Client: How does a nanobody grip a largely helical surface where greasy leucines lie among charged glutamates and polar glutamines?

My target is the chromosome partitioning protein ParA: MAVISVCSTKGGVGKTTLVICLADAYARQGGSVAIIDADPNGHVVTWRERAGEGGQVDVIGGVTQANILDRISEAAARYSIVFVDLEGAASQAVTYAIAESDLVLIPSKVSGMDLQEVFRTYEVVQRAEKMLKRRIPARVVLTQMSPLQSRVAAHARAEIQTASIPVLQTEVIQRAAYQALHFTGLSPSAPDGDAKAAREVGATLEELLAVLAEQQQAA

My starting nanobody is: QVQLVESGGGLVQAGGSLRLSCAASGFTSILYITGWYRQAPGKQRELVAAILSYGITRYADFVEGRFTISRGNAKNTVYLQMNSLSVEDTAVYYCATNNLLGLSPSYDYWGQGTQVTVSS

The two are predicted to dock like this:
């Protein structure tokens, strides 16, 4: 089993969309998975209600700072993967979730302001590592990419790498299929989903699973 | 059941090239990582290169751009192209694969290994 906290800047529509897409892709391959929806707005819960009986992704809502550790512990006993969808930075709930994580995923766009939030989030991970005296692996994933912005993407990668923060090889391109998910409930991984988006999600999921497998072998 | 059949090992002079092949069958999921490992006498087995189902690759630092892992058109065969071989590359090379759905801490399936010997 593995706990993956997904942390980003506030208002990052790409974060919640990515969590949903990764979880649904894992479930459609036969994996047992839950999402802990720690966003007060309940965006993952809303998606679950609209999606109906597609994929077997369980969503755990009603999550607060007071109960998040218990919810993570309970989910970790039942599922192979638990995603924790976290709103904002530097809250006590974020710190608690990171402390319980096997991997922290940091979605980011490529602007200077987005990269600043990556660095702030990574500091929270580093503080948790120091307090707990254990490694908490973290990975950045670049999201909402434009095919026409390869130079900007290369620059962003270089900046993150200069800070010694690992970045996934996969990137998530800005696509209408991701934006429409929250209205239709249709995941790219569904049989009638967008094939290009499905491939990106599958590749990203596979890369995350490989990171987790390596971490468990090292233990 | 997943079965792995390795080929392509042998004796080669330093500076030479070899291509190893790993034919795999019996996959039940598309979330596989396939890797080449090597073990020299008296040393621990070490990763050489790995390739994921969607084509993401990883290489050990000692490869230094000399080796290339790739997947065949039918996706059932994984290759390791080894160029600029040195005596230090002499080892038994193993193909291994892992189904990532279960988050297994080790590779589930291993080939029997193929000997690569680099003479000076």
């Amino acid at each position: 089993m593995a706990v993956i906290s997904v942390c980003s800047t506030k208002g990052g529509v790409g974060k919640t969309t990515l969590v949903i897409c990764l979880a649904d892709a894992y479930a459609r391959q036969g994996g047992s998975v839950a999402i802990i929806d720690a966003d007060p707005n309940g965006h993952v819960v809303t998606w679950r209600e609209r999606a109906g009986e597609g994929g077997q992704v369980d969503v755990i809502g009603g999550v607060t700072q007071a109960n998040i550790l218990d919810r993570i512990s309970e989910a970790a006993a039942r599922y192979s993967i638990v995603f924790v969808d976290l709103e904002g930075a530097a809250s006590q709930a974020v710190t608690y979730a990171i402390a319980e994580s096997d991997l922290v995923l940091i979605p980011s766009k490529v602007s200077g302001m987005d990269l600043q939030e990556v660095f702030r989030t990574y500091e929270v991970v580093q503080r948790a590592e120091k307090m707990l005296k254990r490694r908490i692996p973290a990975r950045v994933v670049l999201t909402q990419m434009s095919p026409l912005q390869s130079r900007v993407a290369a620059h962003a990668r270089a900046e993150i790498q200069t800070a010694s923060i690992p970045v996934l090889q996969t990137e998530v391109i800005q696509r209408a299929a991701y934006q429409a998910l929250h209205f239709t409930g249709l995941s790219p991984s569904a049989p009638d989903g967008d094939a290009k988006a499905a491939r990106e999600v599958g590749a990203t999921l596979e890369e995350l699973l490989a990171v987790l497998a390596e971490q468990q072998q090292a233990a | 059941q997943v079965q792995l059949v390795e080929s392509g090992g042998g004796l080669v002079q330093a500076g030479g090239s070899l291509r190893l092949s790993c034919a795999a069958s019996g996959f039940t999921s598309i979330l596989y990582i396939t890797g080449w490992y090597r073990q020299a006498p008296g040393k621990q087995r070490e990763l050489v290169a790995a390739i994921l189902s969607y084509g993401i690759t990883r290489y050990a630092d000692f490869v230094e751009g000399r080796f290339t892992i790739s997947r065949g058109n039918a996706k059932n065969t994984v290759y390791l192209q080894m160029n600029s071989l040195s005596v230090e590359d002499t080892a038994v090379y193993y193909c291994a694969t892992n189904n990532l759905l279960g988050l297994s801490p080790s590779y589930d399936y291993w080939g029997q290994g193929t000997q690569v010997t680099v003479s000076s």

Consultant: It has to cover nonpolar surface while giving polar groups partners. Here, CDR1 lies against target Gln29 and Glu206, CDR2 gathers around that same glutamate, and CDR3 reaches target Leu209 and Leu212. Numbering is sequential along each chain. All structures and outcomes come from computed models and their interface scores, not from measurement.

Client: What happens with p.Leu31Ile and p.Leu100Val in the binder?

Consultant: Predicted affinity falls, so the start remains the incumbent. Leu31 in CDR1 touches target Gln29 and Glu206, and Leu100 in CDR3 meets target Leu209. Branching nearer the backbone may spoil their reach, but the mutant cannot be placed reliably.

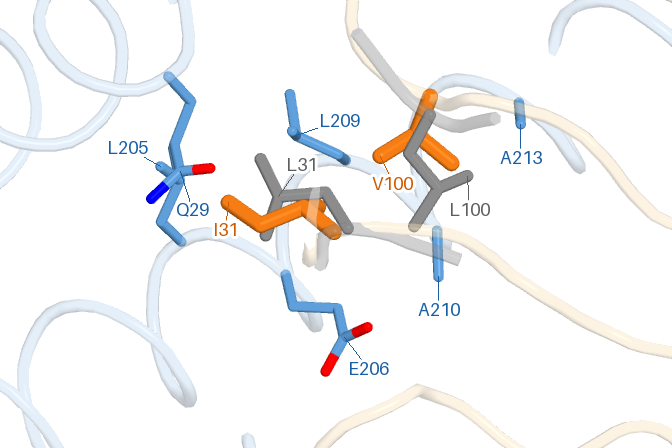
Changes p.Leu31Ile and p.Leu100Val near target Gln29, Glu206 and Leu209, with old side chains gray, new ones orange and target residues blue. Throughout, dashed lines are the polar contacts of just the one model drawn; the text counts only contacts that most of the models share.

Client: And p.Tyr54His with p.Leu100Trp?

Consultant: That pair is predicted to be severely damaging. Tyr54 in CDR2 rests on target Arg199, Gly202, Ala203 and Glu206. Histidine may cover less of this helix, and tryptophan may crowd target Leu209, though the mutant's placement is uncertain.

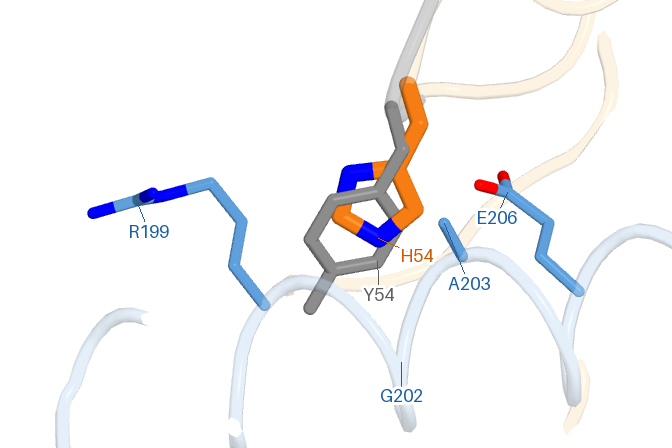
Change p.Tyr54His beside target Arg199, Gly202, Ala203 and Glu206.

Client: What about p.Tyr32Phe with p.Leu103Ile?

Consultant: This mutant is inferior by the score. Tyr32 in CDR1 only grazes target Glu206, whereas Leu103 in CDR3 nestles among target Met1, Ile81, Leu209 and Leu212. That hydrophobic patch may prefer leucine's shape, but there is no dependable pose, and either change could be responsible.

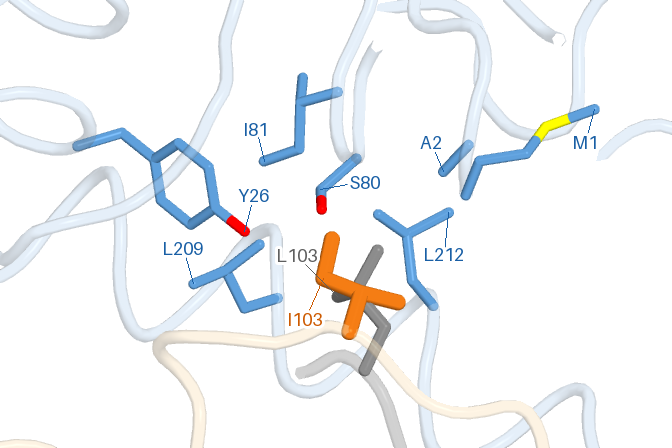
Change p.Leu103Ile among target Met1, Ile81, Leu209 and Leu212.

Client: How does p.Leu52Arg fare?

Consultant: Predicted affinity falls. Leu52 in CDR2 lies against target Glu206 and Ala210. Arginine might seem suited to nearby glutamates, but a compact nonpolar group probably fits better. Where the arginine would sit is unresolved.

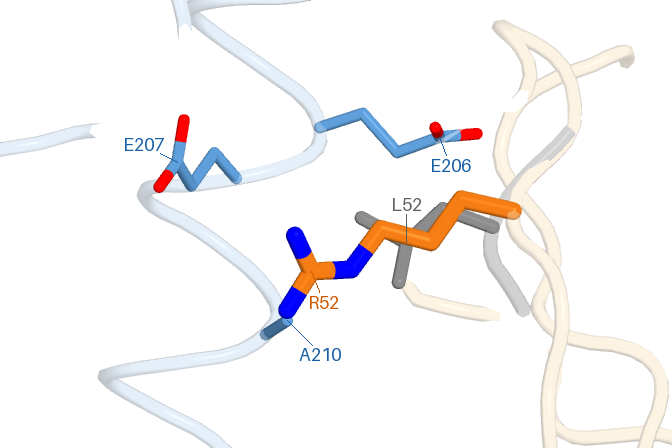
Change p.Leu52Arg beside target Glu206, Glu207 and Ala210.

Client: And p.Tyr54Ser with p.Leu101Gln?

Consultant: Together they are predicted to be damaging. Serine removes the ring lying on the target helix, and glutamine makes a CDR3 contact with target Tyr26 and Gln29 polar. Lost packing is plausible, although no trustworthy pose confirms it.

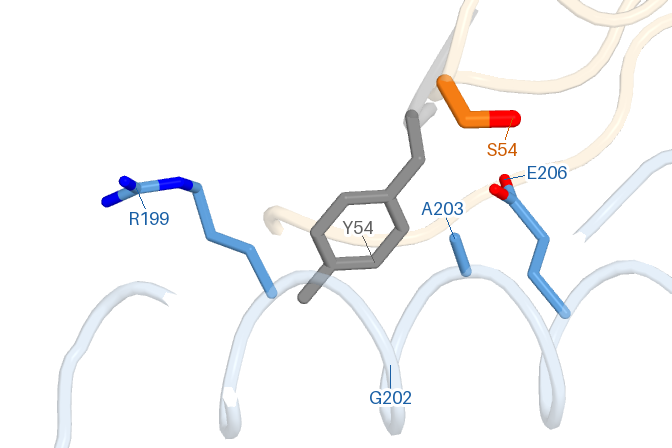
Change p.Tyr54Ser near target Arg199, Gly202, Ala203 and Glu206.

Client: What of p.Ile33Pro with p.Leu101Phe?

Consultant: By the score, it is inferior. Ile33 only brushes target Ala210, but proline could distort CDR1, while phenylalanine may fit poorly beside target Tyr26. The mutant's own contacts are too uncertain to say.

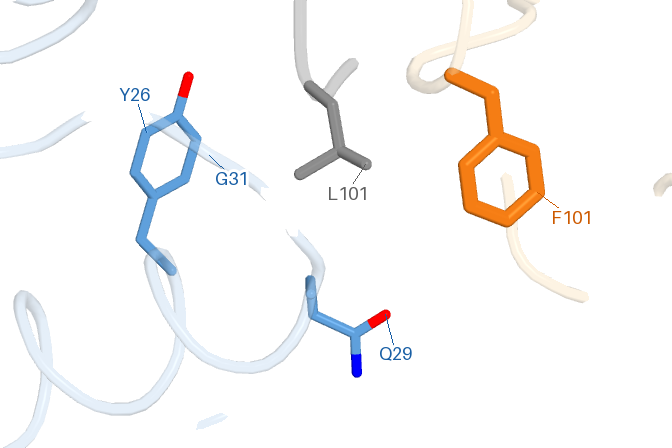
Change p.Leu101Phe, overlaid on the earlier design's pose, near target Tyr26, Gln29 and Gly31.

Client: What does p.Leu31Phe do?

Consultant: Predicted affinity rises sharply, making this the incumbent. Phenylalanine keeps leucine's contacts with target Gln29 and Glu206 and adds Gly202, Leu205 and Leu209. The ring apparently fills nonpolar space that smaller side chains leave open. Binder Ile30 also gains a backbone hydrogen bond to target Gln29, although binder Ile56 loses touch with target Thr170.

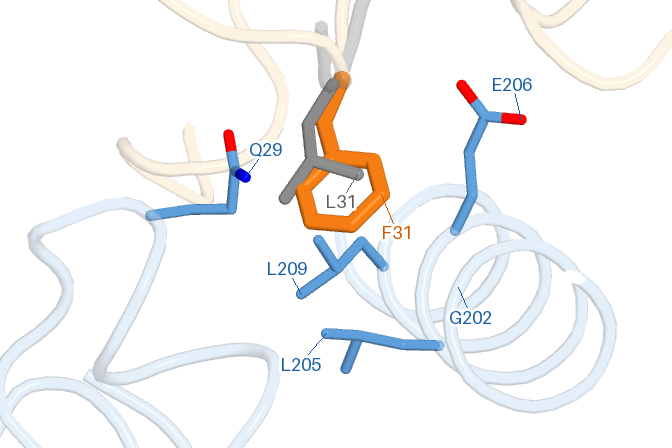
Change p.Leu31Phe among target Gln29, Gly202, Leu205, Glu206 and Leu209.

Client: And p.Thr34Ile?

Consultant: It is predicted to be damaging. Neither side chain at this CDR1 position touches the target consistently, yet binder Ile30 loses its bond to target Gln29, suggesting an indirect effect on the loop.

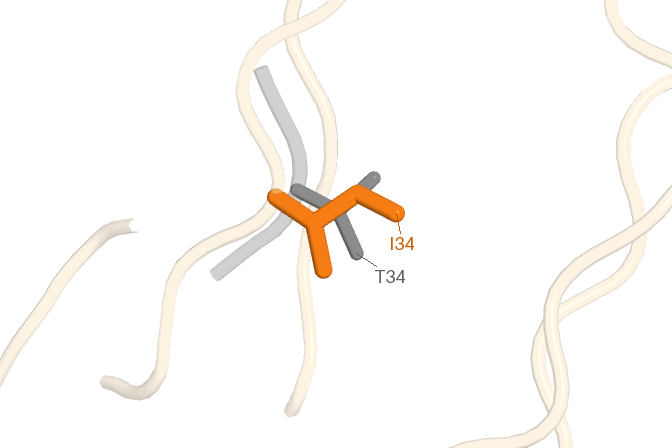
Change p.Thr34Ile, with no target residue near enough to draw.

Client: How about p.Phe31Ile with p.Ser53Lys?

Consultant: Predicted affinity falls steeply. The changes remove both the Phe31 ring and the CDR2 hydroxyl that bonds to target Glu206. Either loss could matter, and no reliable pose emerges to show what replaces them.

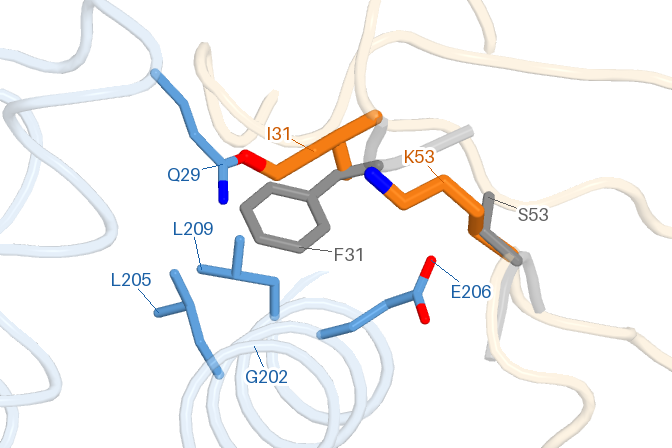
Changes p.Phe31Ile and p.Ser53Lys near target Gln29, Leu205, Glu206 and Leu209.

Client: And p.Ser53Tyr with p.Arg58Tyr?

Consultant: The mutant is inferior to the incumbent by the score. Binder position 53 keeps its backbone bond to target Glu206 but loses the side-chain bond. Nearby position 58 trades a salt bridge with target Glu214 for contact with Ala210. The rings seem poor substitutes for those polar pairings.

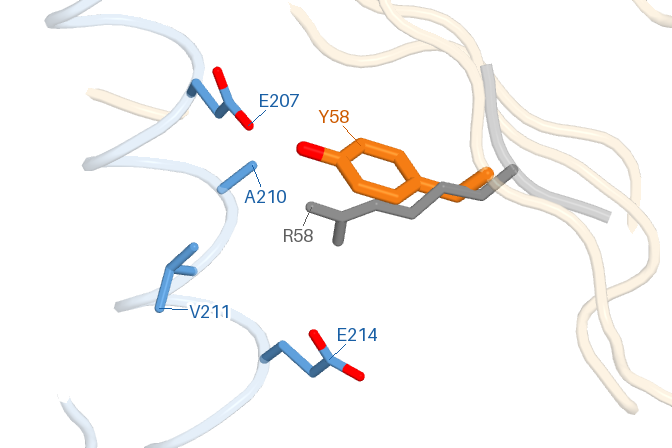
Change p.Arg58Tyr beside target Glu207, Ala210 and Glu214.

Client: What comes of p.Ile30Val with p.Pro105Arg?

Consultant: They are predicted to be tolerated, with essentially no difference, so the incumbent stays. Valine preserves the contacts with target Gln29. In CDR3, arginine still meets target Gln216 and Gln217 and adds a backbone bond to the latter. Binder Leu103 loses its bond to target Gln216 and contact with Ser80, perhaps offsetting that gain.

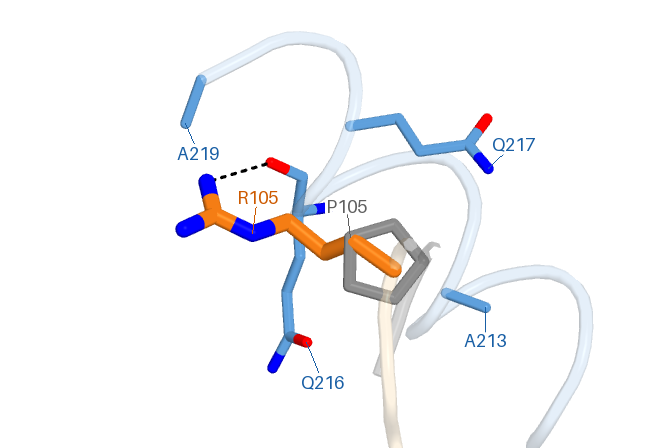
Change p.Pro105Arg near target Ala213, Gln216 and Gln217.

Client: And p.Ser29Asn with p.Asp108Arg?

Consultant: This mutant is superior by the score and becomes the incumbent. Asn29 in CDR1 settles against target Gln29, which serine hardly reaches. Position 108 in CDR3 makes no lasting contact either way, though reversing its charge may suit this glutamate-rich site. Neither change can be credited alone.

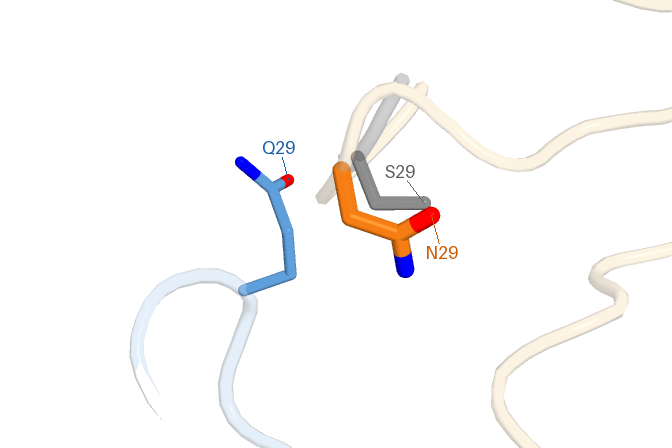
Change p.Ser29Asn beside target Gln29.

Client: What about p.Thr34Ile with p.Gly102Pro?

Consultant: The pair is predicted to be advantageous, and both are carried forward. Neither position steadily touches the target, before or after. Elsewhere, binder Tyr32 and Thr57 gain backbone bonds to target Glu206 and Gln169, respectively, while bonds to target Gln29 and Tyr26 disappear, as does binder Asn29's packing. Proline may stiffen CDR3 helpfully, since p.Thr34Ile alone is inferior on an earlier incumbent, but the changes could also cooperate.

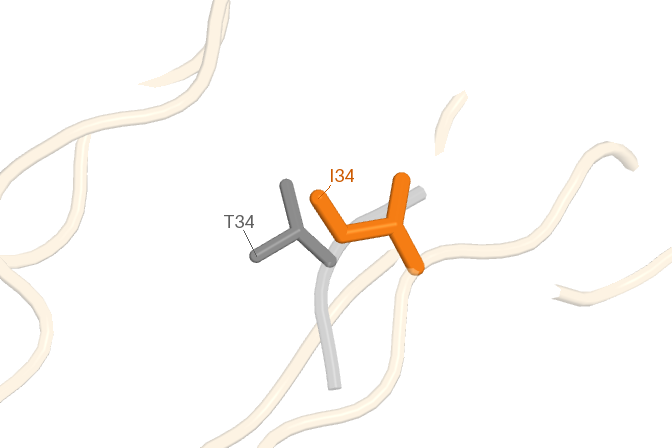
Change p.Thr34Ile, with no target residue within drawing range.

Client: And p.Ile30Val with p.Ser104Arg?

Consultant: Here predicted affinity falls greatly. Val30 still touches target Gln29, but position 104 in CDR3 loses its backbone bond to target Gln216, and binder Ser106 loses a bond to target Ala213. As valine is tolerated in another pairing, the bulky arginine is the likelier cause.

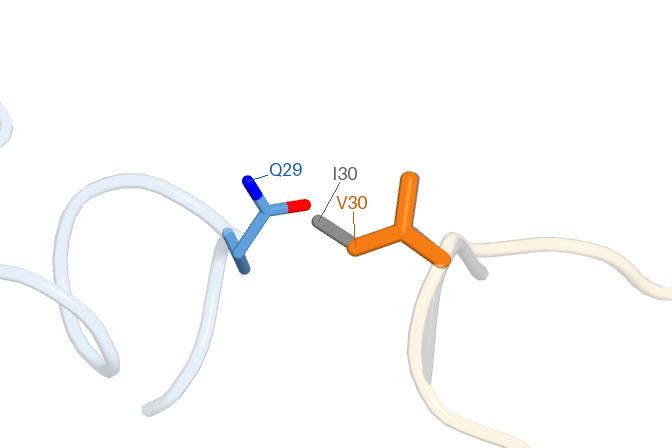
Change p.Ile30Val next to target Gln29.

Client: How does p.Ser53Glu with p.Pro105Met fare?

Consultant: It is far inferior by the score. Glutamate loses serine's side-chain bond to target Glu206 and probably brings charge repulsion. Methionine only skims target Gln216 and Gln217, where proline sits closely, and the backbone bonds from binder Tyr32 and Ser104 are lost.

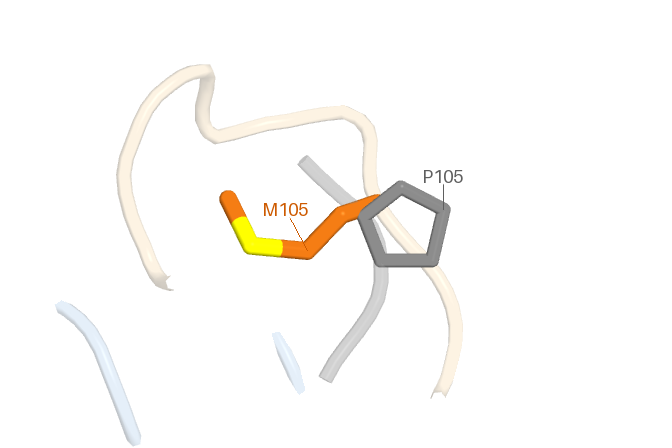
Change p.Pro105Met, with the old binder overlaid on the new pose and no target residue near enough to draw.

Client: Which design is best overall?

Consultant: The one carrying p.Ser29Asn, p.Leu31Phe, p.Thr34Ile, p.Gly102Pro and p.Asp108Arg. Its predicted affinity is far above the start's, and its interface is confidently modelled.

Its sequence is: QVQLVESGGGLVQAGGSLRLSCAASGFTNIFYIIGWYRQAPGKQRELVAAILSYGITRYADFVEGRFTISRGNAKNTVYLQMNSLSVEDTAVYYCATNNLLPLSPSYRYWGQGTQVTVSS

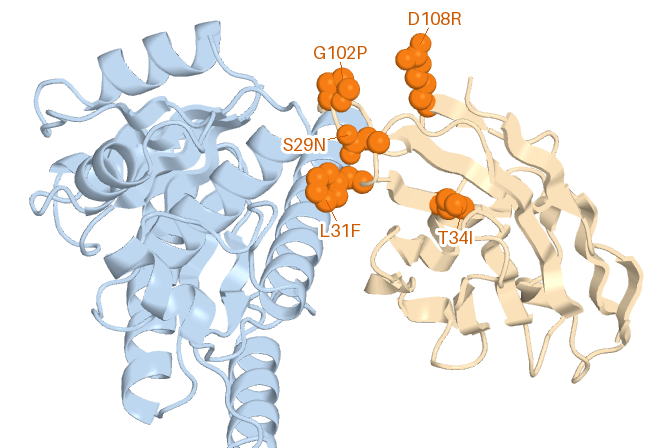
The whole final complex, with the target pale blue, the binder pale orange and side chains differing from the start as orange spheres.

Client: So what does this target want from a binder?

Consultant: The predictions favor hydrophobic packing around precise polar pairings. The clearest preferences are phenylalanine at binder position 31, reaching target Leu205 and Leu209, and leucine over arginine at binder position 52.

With less certainty, because the evidence comes from paired changes, they favor a small hydroxyl at binder position 53 for target Glu206, tyrosine at 54 along the helix, and arginine at 58 for target Glu214. In CDR3, they favor leucines at 100, 101 and 103 against the nonpolar surface, and a small residue at 104, where the loop bonds to target Gln216.

They argue against bulk or charge at binder positions 53 and 104, and against shrinking the rings at 31 and 54. Positions without steady contact, such as the binder's 34 and 102, also appear to matter and are best judged in combination.